Student: The target is a bacterial ferredoxin with this sequence: MVYQLIFSPTGGTQAVANALAGGQVIDLCDRSVDFSAVTLTGQDVAVIAVPSYGGRVPEIAVERLSKVQGGGARAVLVCVYGNRAYEDTLTELADTAQAAGFRTVAAVAALAEHSIARKYAAGRPDEADKAVLKDFWRKIQAKLDAGDATAPALPGNRPYKKRGVRSIVPQAGKDCTACGRCAAVCPVGAIDPADPKATDSSKCISCMRCIAQCPVHARSLNPVLVAGLELALKPLCSARKENELFL

The starting minibinder is: QEEFDEDEFEDEDENQEELIKFLKRFIKFVKETEEEIEESDDEEIIEYNLRRLERVYKRFEENFTFFLR

Structure prediction before any mutation:
């Protein structure tokens, strides 16, 4: 059976995973799931898809994936990024998946619209990306059908790039109805459902899920934060980057 | 030209208001340095300012990893 283990706060990672292969979704963003009760077998295939944050797997995704009982399932690792770089993310994801009992047989690095500075990789994965990803899956399926259990060589370093400690925190504006949606969907529980203005900066991972999920669009980042990031990313993100397959 | 201290802001600063103030200065610095490069015919001045920009961009990348994607 094909499973998708997905950390996709704003949907770009999910879109890439869906362009590769459909499957039963296990949502790594969902705080209510007991991941230690999630059990796969050697007859299963897992697409494990995460964004790259600062060249790393998001820390909460590492924690949650580490609890899954991989059971010898073959893994296809997917790292999605916003056109800057993914650095050590695939190596870290492979280490995490192996420790959880998965057997990695392939990996993909893919592009999606940048979740904060949305002008970069805007609209990706686009139709050309989806065609490339479909072709990647054809090759991955052939490797699976041949019974080839070899692990791909992956880019990245050990030790992994140092994590930063600063987050940028969306704020609830005047149109907030205190409906609690943002608090319910926050992957890390940084938002108080009784007071959405009380977002805990020490927990926030700048994933932008609360912006994406607000039904009245009352959450946003300060425009200077977005402008500063856009400027800082300009030399790194202006050129179109390509999807990569590792077999 | 007003000097920009690229070491002025560190990861450990907790206040988003201070980050916003820093970013306003960052934006101004980059714009002014790019104008200086564009307006100059002196290769030494151009190279000096390109190195300043490279250093500031690298420092920014090192300090703001959460949203570098």
């Amino acid at each position: 059976m094909v499973y998708q283990l997905i950390f996709s706060p704003t949907g770009g990672t999910q879109a890439v995973a869906n362009a590769l292969a459909g499957g039963q979704v296990i949502d790594l963003c969902d705080r209510s799931v007991d991941f230690s009760a999630v059990t796969l077998t050697g007859q299963d295939v897992a697409v494990i898809a995460v964004p790259s944050y600062g060249g790393r797997v998001p820390e909460i995704a590492v924690e949650r994936l580490s609890k899954v009982q991989g059971g010898g399932a073959r893994a296809v690792l997917v790292c999605v990024y916003g056109n800057r770089a993914y650095e050590d993310t695939l190596t870290e994801l492979a280490d995490t998946a192996q420790a959880a009992g998965f057997r990695t047989v392939a990996a993909v690095a893919a592009l999606a619209e940048h979740s904060i500075a949305r002008k970069y990789a805007a609209g990706r994965p686009d139709e050309a990306d989806k065609a490339v990803l479909k072709d990647f899956w054809r090759k991955i399926q052939a490797k699976l059908d041949a019974g080839d259990a070899t692990a791909p060589a992956l880019p990245g370093n050990r030790p992994y790039k140092k994590r930063g400690v600063r987050s940028i925190v969306p704020q609830a504006g005047k149109d907030c109805t205190a409906c609690g949606r943002c608090a319910a969907v926050c992957p890390v529980g940084a938002i108080d459902p009784a007071d959405p203005k009380a977002t805990d900066s020490s927990k926030c991972i700048s994933c932008m899920r609360c912006i994406a999920q607000c039904p009245v669009h009352a959450r946003s980042l300060n425009p200077v934060l977005v402008a500063g990031l856009e400027l800082a990313l300009k030399p790194l993100c202006s050129a179109r980057k390509e999807n990569e397959l590792f077999l | 030209q007003e000097e920009f201290d690229e070491d002025e802001f560190e990861d450990e600063d907790e206040n988003q208001e201070e980050l916003i103030k820093f970013l306003k200065r960052f934006i101004k610095f980059v714009k002014e340095t790019e104008e200086e490069i564009e307006e100059s015919d002196d290769e030494e001045i151009i190279e000096y300012n390109l190195r300043r920009l490279e250093r500031v961009y690298k420092r920014f990348e090192e300090n703001f990893t959460f949203f570098l994607r």

Where do they meet?

Tutor: The binder's two helices lie against a largely nonpolar target helix, V224 to P235. Its tail, ending at R69, reaches into target loops around Y53, R84, H114 and S206, with the target's R166 nearby. All structures and outcomes here are computed, not measured. Each design is built on the running best and compared with it.

Student: Suppose Q16E+I20V+F66G goes into the binder. What happens?

Tutor: Probably little change. G66 gives up phenylalanine's packing on the target's G164, R166 and S167, and V20 keeps only V224. E16 hydrogen-bonds to the target's N222 instead of V169. The starting design remains the running best.

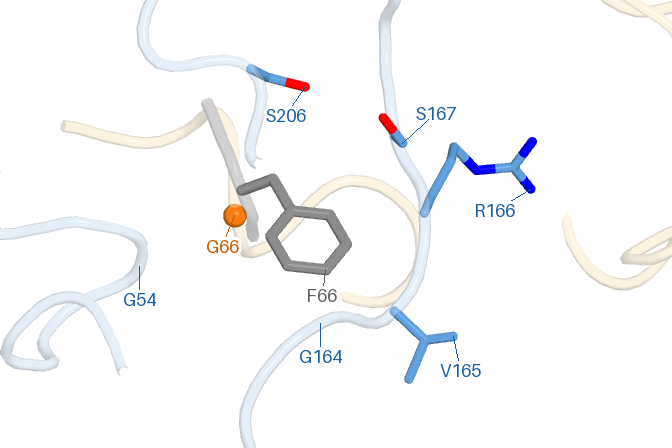
F66G near target G164, R166 and S167, with the old side chain gray, the new one orange and target residues blue. Dashes in these pictures mark polar contacts in a single prediction; only those that persist from model to model count as bonds in the text.

Student: Would E34T+F66G+F67L hurt how it sticks?

Tutor: Yes, it's predicted to hurt. In the tail, L67 keeps the target's I168 and trades L229 for I116. The first helix loses some packing on target V224, L225 and L231. Position 34 has no steady contact either way, so the cause is unclear.

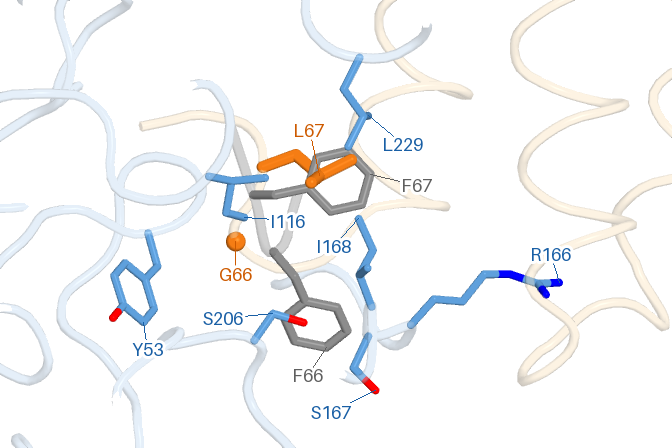
F67L and F66G with target I116, R166, I168 and L229.

Student: True or false: Q16W+L19W+T65Y would boost affinity.

Tutor: False; predicted affinity falls sharply. W16 loses glutamine's hydrogen bond to the backbone of target V169, and Y65 loses the backbone bond to G54. W19 keeps L225 and adds R166, but the extra bulk seems a poor exchange for those bonds.

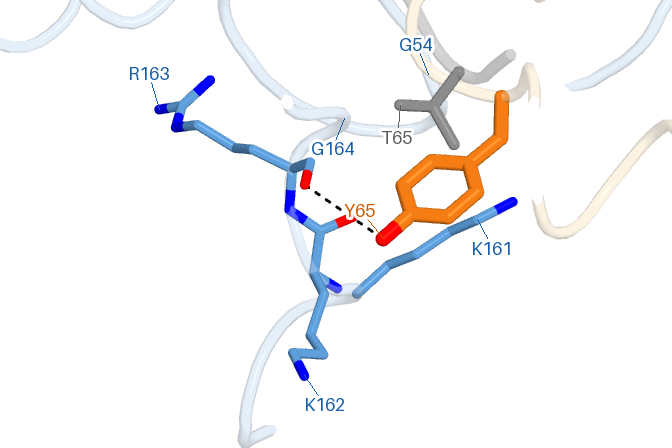
T65Y with target G54, K161 and G164.

Student: Would L23M+I27W+F60W be a step backward?

Tutor: Yes, modelled binding worsens. M23 adds the target's G228 and W60 adds L229, but W27 loses A227 and G228, keeping only L231. Those small target residues let a helix approach closely, and tryptophan may be too large there.

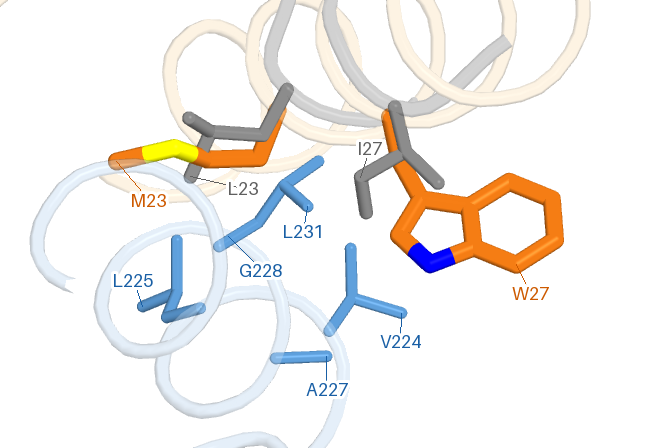
L23M and I27W with target V224, L225, A227, G228 and L231.

Student: I'm thinking about L19W+I20T+F26Y. Worth it?

Tutor: Probably not; a large drop is predicted. T20 hydrogen-bonds to the target's N222 but leaves L225, while Y26 moves from L231 and A232 to G228. Both bring hydroxyls to a greasy surface. W19 leaves L225 too, and has now appeared in two large losses, though never alone.

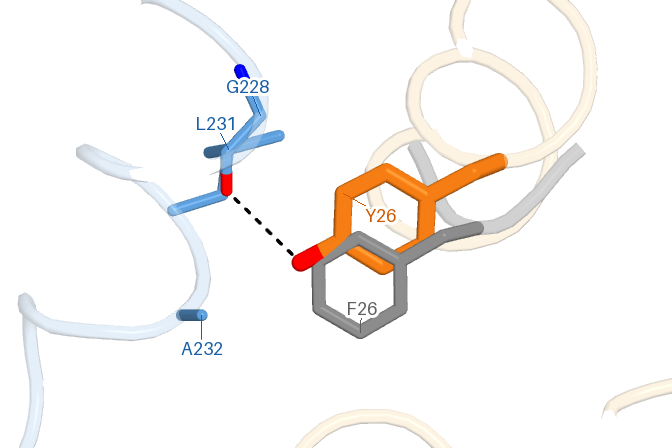
F26Y with target G228, L231 and A232.

Student: Could I20V+T65G+F66G strengthen binding?

Tutor: No, it likely stays level. V20 retains isoleucine's contacts with target N222, V224 and L225. G65 keeps the bond to the target's G54, which uses only backbone atoms. Losing the F66 ring again looks tolerable.

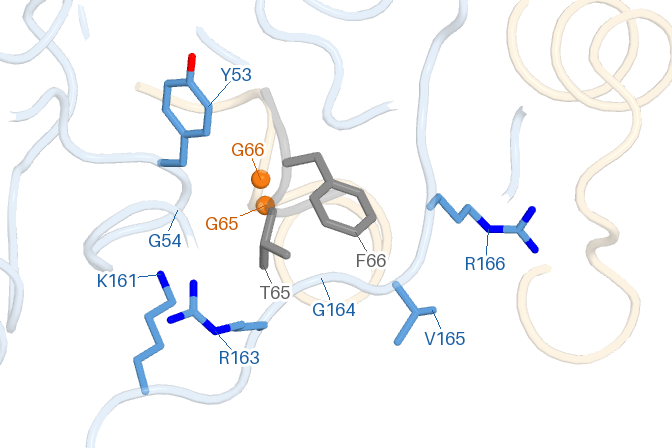
F66G and T65G with target G54, K161, G164 and R166.

Student: What would K24T+F26A+F67D do?

Tutor: Probably very little. T24 and A26 only graze the target helix, and D67 loses phenylalanine's hold on I168 and L229. The binder's E34 gains a salt bridge to target K234, and its Y57 and F60 reach L231. That may compensate, but the contacts don't fully explain the tolerance.

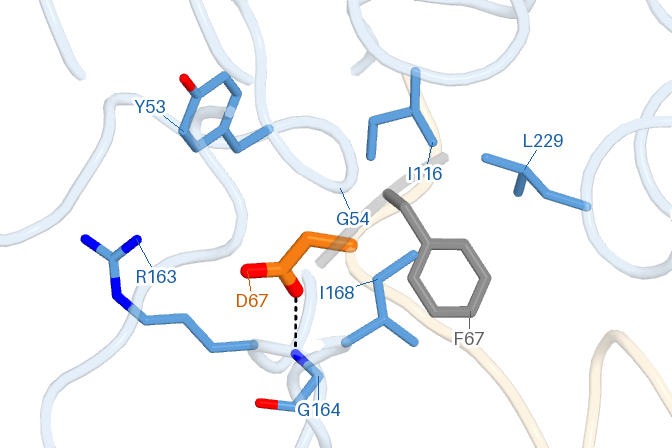
F67D with target I116, I168 and L229.

Student: Would Q16Y+F60Y+R69K hurt?

Tutor: Yes, it's predicted to hurt badly. K69 keeps the charge and hydrogen bonds to target S115 and S206, but loses I116 and the bonds to R84 and I205. Lysine lacks arginine's broad, branched array of donors. Y16 also loses the bond to V169, and Y60 loses A232, so any of them could contribute.

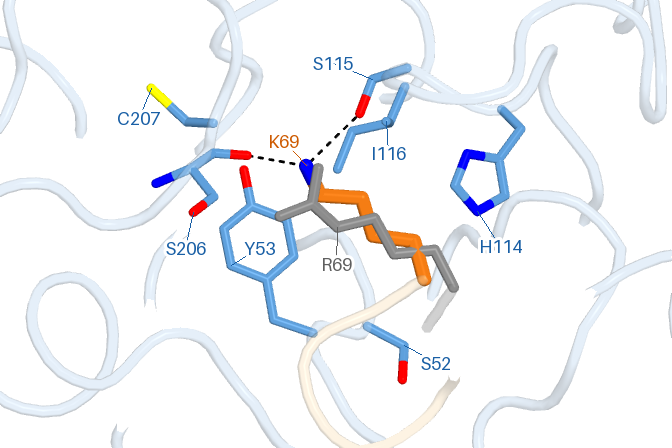
R69K with target Y53, H114, S115, I116 and S206.

Student: True or false: L23M+F66G+F67L would raise affinity.

Tutor: True, predicted affinity rises greatly, making this the new running best. M23 keeps the target's V224 and L225 and extends to G228. L67 holds I168 and L229 and adds I116, while G66 gives up its packing.

Student: Haven't we seen those swaps before?

Tutor: Yes, in designs that fared worse: the tail pair with E34T, and L23M with two tryptophans. The combination seems to matter. Perhaps flexible methionine seats the helix while glycine lets leucine settle, but no swap earns the credit alone.

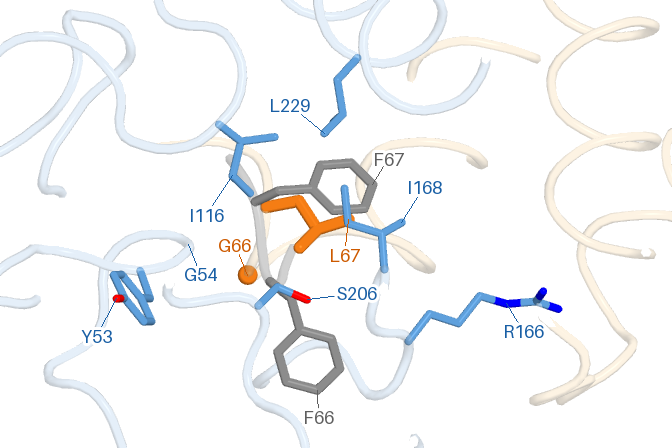
F67L and F66G with target I116, R166, I168 and L229.

Student: From there, would D11P+E12S+Y57E be a step backward?

Tutor: No, the prediction is more like standing still. P11 keeps a backbone bond to the target's R166, and S12 remains peripheral. E57 loses tyrosine's packing on A232, so that contact looks dispensable. The running best is unchanged.

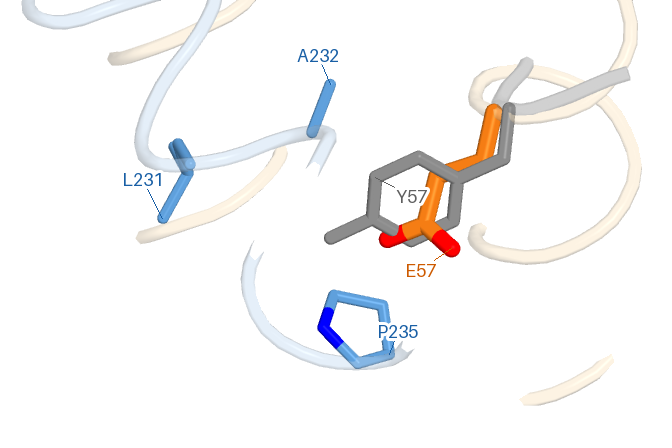
Y57E with target L231, A232 and P235.

Student: Is E10Y+Q16I+I20H worth trying?

Tutor: Probably not; binding is predicted to fall. Isoleucine's side chain cannot make glutamine's hydrogen bonds to the backbone of target S167 and V169. H20 bonds to N222 but loses V224. Y10 gains packing on R166, apparently too little to compensate.

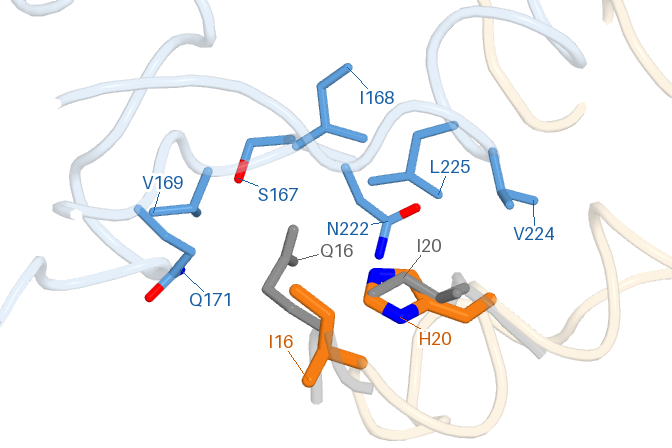
I20H and Q16I with target S167, V169, N222, V224 and L225.

Student: Could F9W+E10L+L67K tighten binding?

Tutor: No, it likely reduces it. L10 takes over a backbone bond to the target's R166 as W9 disengages. K67 keeps leucine's partners and adds a bond to R166's backbone. A positive charge among nonpolar residues and near an arginine may be costly, though the contacts alone don't show why.

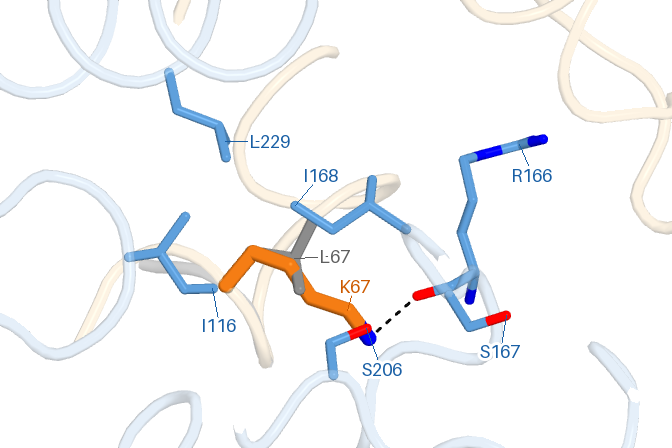
L67K with target I116, R166, I168, S206 and L229.

Student: Suppose we introduce F9N+N63A+L67Q. What then?

Tutor: Probably little change at all. N9 and A63 lose hydrogen bonds to the target's R166. Q67 preserves the packing on I116, I168 and L229 and bonds to S206 and R166's backbone. It reaches much as lysine does, without the charge, which may explain the difference.

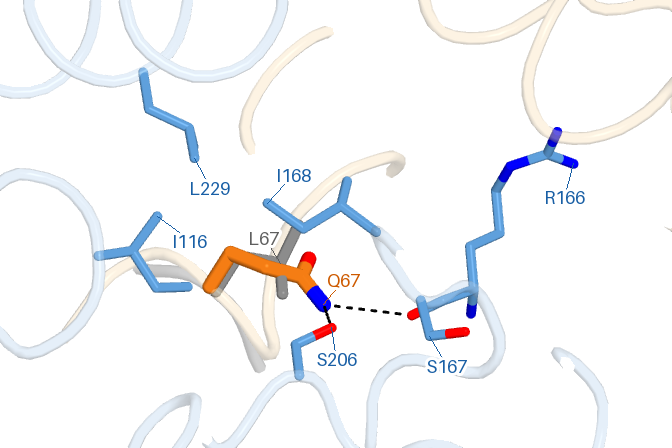
L67Q with target I116, R166, I168, S206 and L229.

Student: Would I45L+E54A+T65G hurt?

Tutor: No, likely no real effect. Positions 45 and 54, in the binder's second helix, have no steady target contact before or after. G65 replaces packing on the target's G54 with a backbone hydrogen bond, again suggesting threonine's side chain is unnecessary.

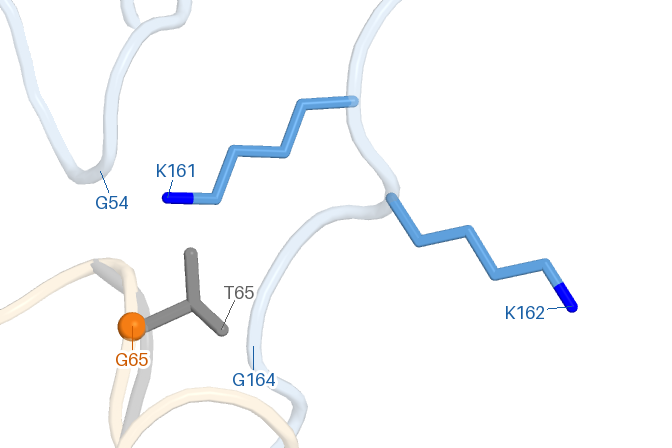
T65G with target G54, K161 and G164.

Student: True or false: D11N+K24M+F64L would improve affinity.

Tutor: False; predicted affinity stays level. M24 rests on the target's V224 as lysine did, presumably because both offer a long nonpolar stem. N11 and L64 largely let go of R166, with little apparent cost.

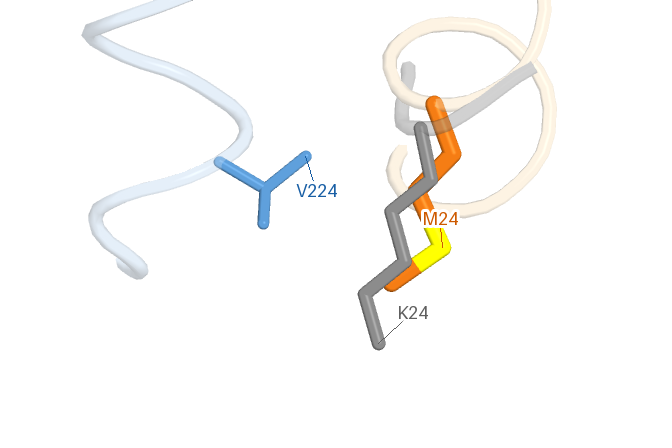
K24M beside target V224.

Student: Would D13V+Q16E+K31N set the binder back?

Tutor: No, it's expected to hold its ground. E16 exchanges bonds to the backbone of target S167 and V169 for one to Q171. As before, glutamate finds another polar partner. V13 and N31 only brush R166 and L231, respectively.

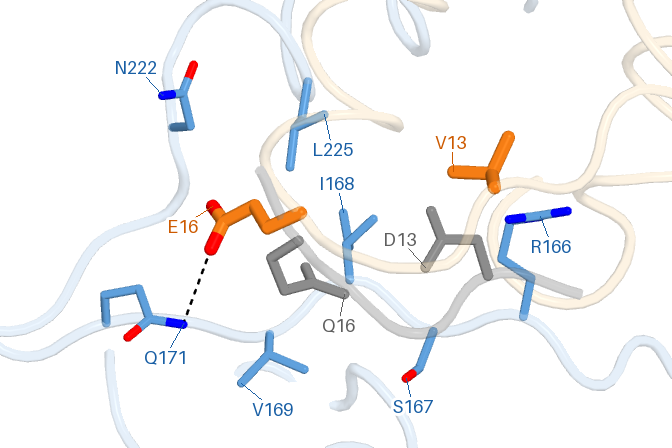
Q16E and D13V with target R166, S167, V169 and Q171.

Student: How about F64V+L67F+R69M? Worth it?

Tutor: Probably not; weaker binding is predicted. M69 still lies against the target's Y53 and H114, but cannot make arginine's side-chain bonds to S115, I205 and S206. Restoring F67 loses L229, and V64 loses R166. Both replacements of R69 accompany losses, which suggests its polar tip matters.

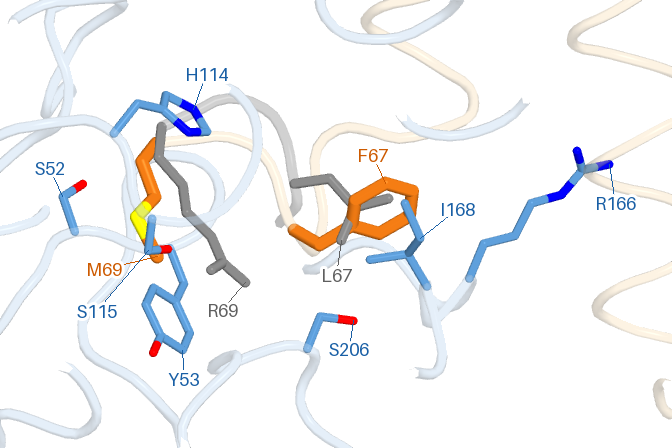
R69M and L67F with target Y53, H114, S115, I168 and S206.

Student: Could N15T+L19E+N63R boost binding?

Tutor: Yes, it likely does, and this becomes the running best. E19 trades leucine's packing on target L225 for a salt bridge with R166, a plausible source of the gain. T15 only grazes S201. R63 replaces a hydrogen bond to R166 with packing, despite their like charges. No design separates these effects.

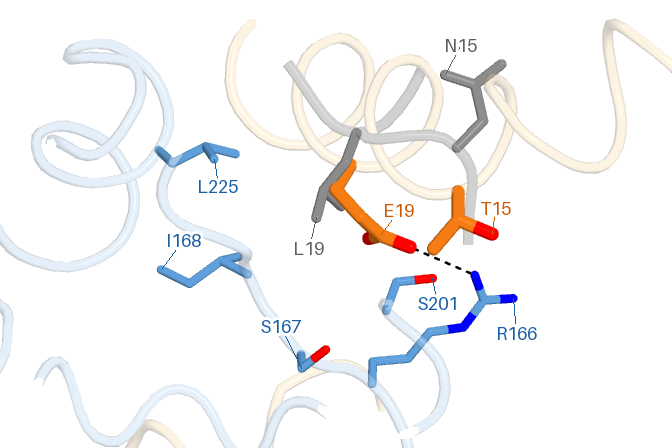
L19E and N15T with target R166, S201 and L225.

Student: Which design is best overall?

Tutor: That last one, carrying N15T+L19E+L23M+N63R+F66G+F67L. It has a confidently modelled interface and is predicted to bind far better than the start. Its sequence is: QEEFDEDEFEDEDETQEEEIKFMKRFIKFVKETEEEIEESDDEEIIEYNLRRLERVYKRFEERFTGLLR

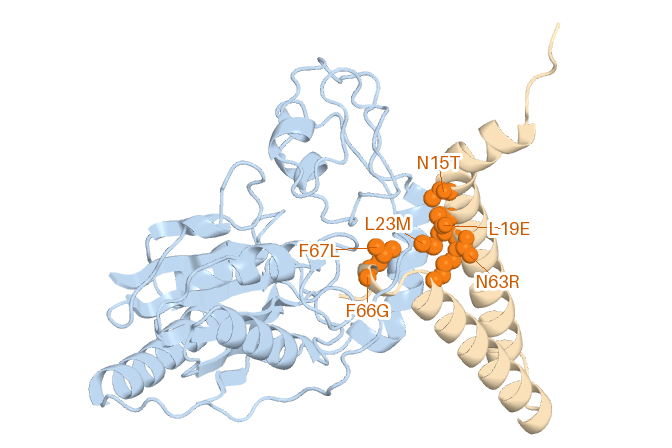
The final complex, with the target pale blue, the binder pale orange and side chains that differ from the start as orange spheres.

Student: So what does this target want from a binder?

Tutor: The predictions favor close nonpolar packing along the target helix, supplied by binder I20, M23, F26, I27 and F60, although valine at 20 and alanine at 26 are tolerated. They favor acids facing the target's R166, as binder E18 and E19 do, and glutamine or glutamate at 16.

In the tail, they favor glycine at 66 and leucine at 67 when combined with M23, and glutamine also fits at 67. Binder L68 bonds to the target's G54 and R84 through its backbone, and R69 looks worth keeping for its hydrogen bonds to S115, I205 and S206.

They disfavor large rings or isoleucine at 16, tryptophan at 19 or 27, polar residues at 20, tyrosine at 26, tyrosine or tryptophan at 60, and lysine at 67. Since every swap comes with others, these are tendencies, and the same swap can fare differently in a new combination.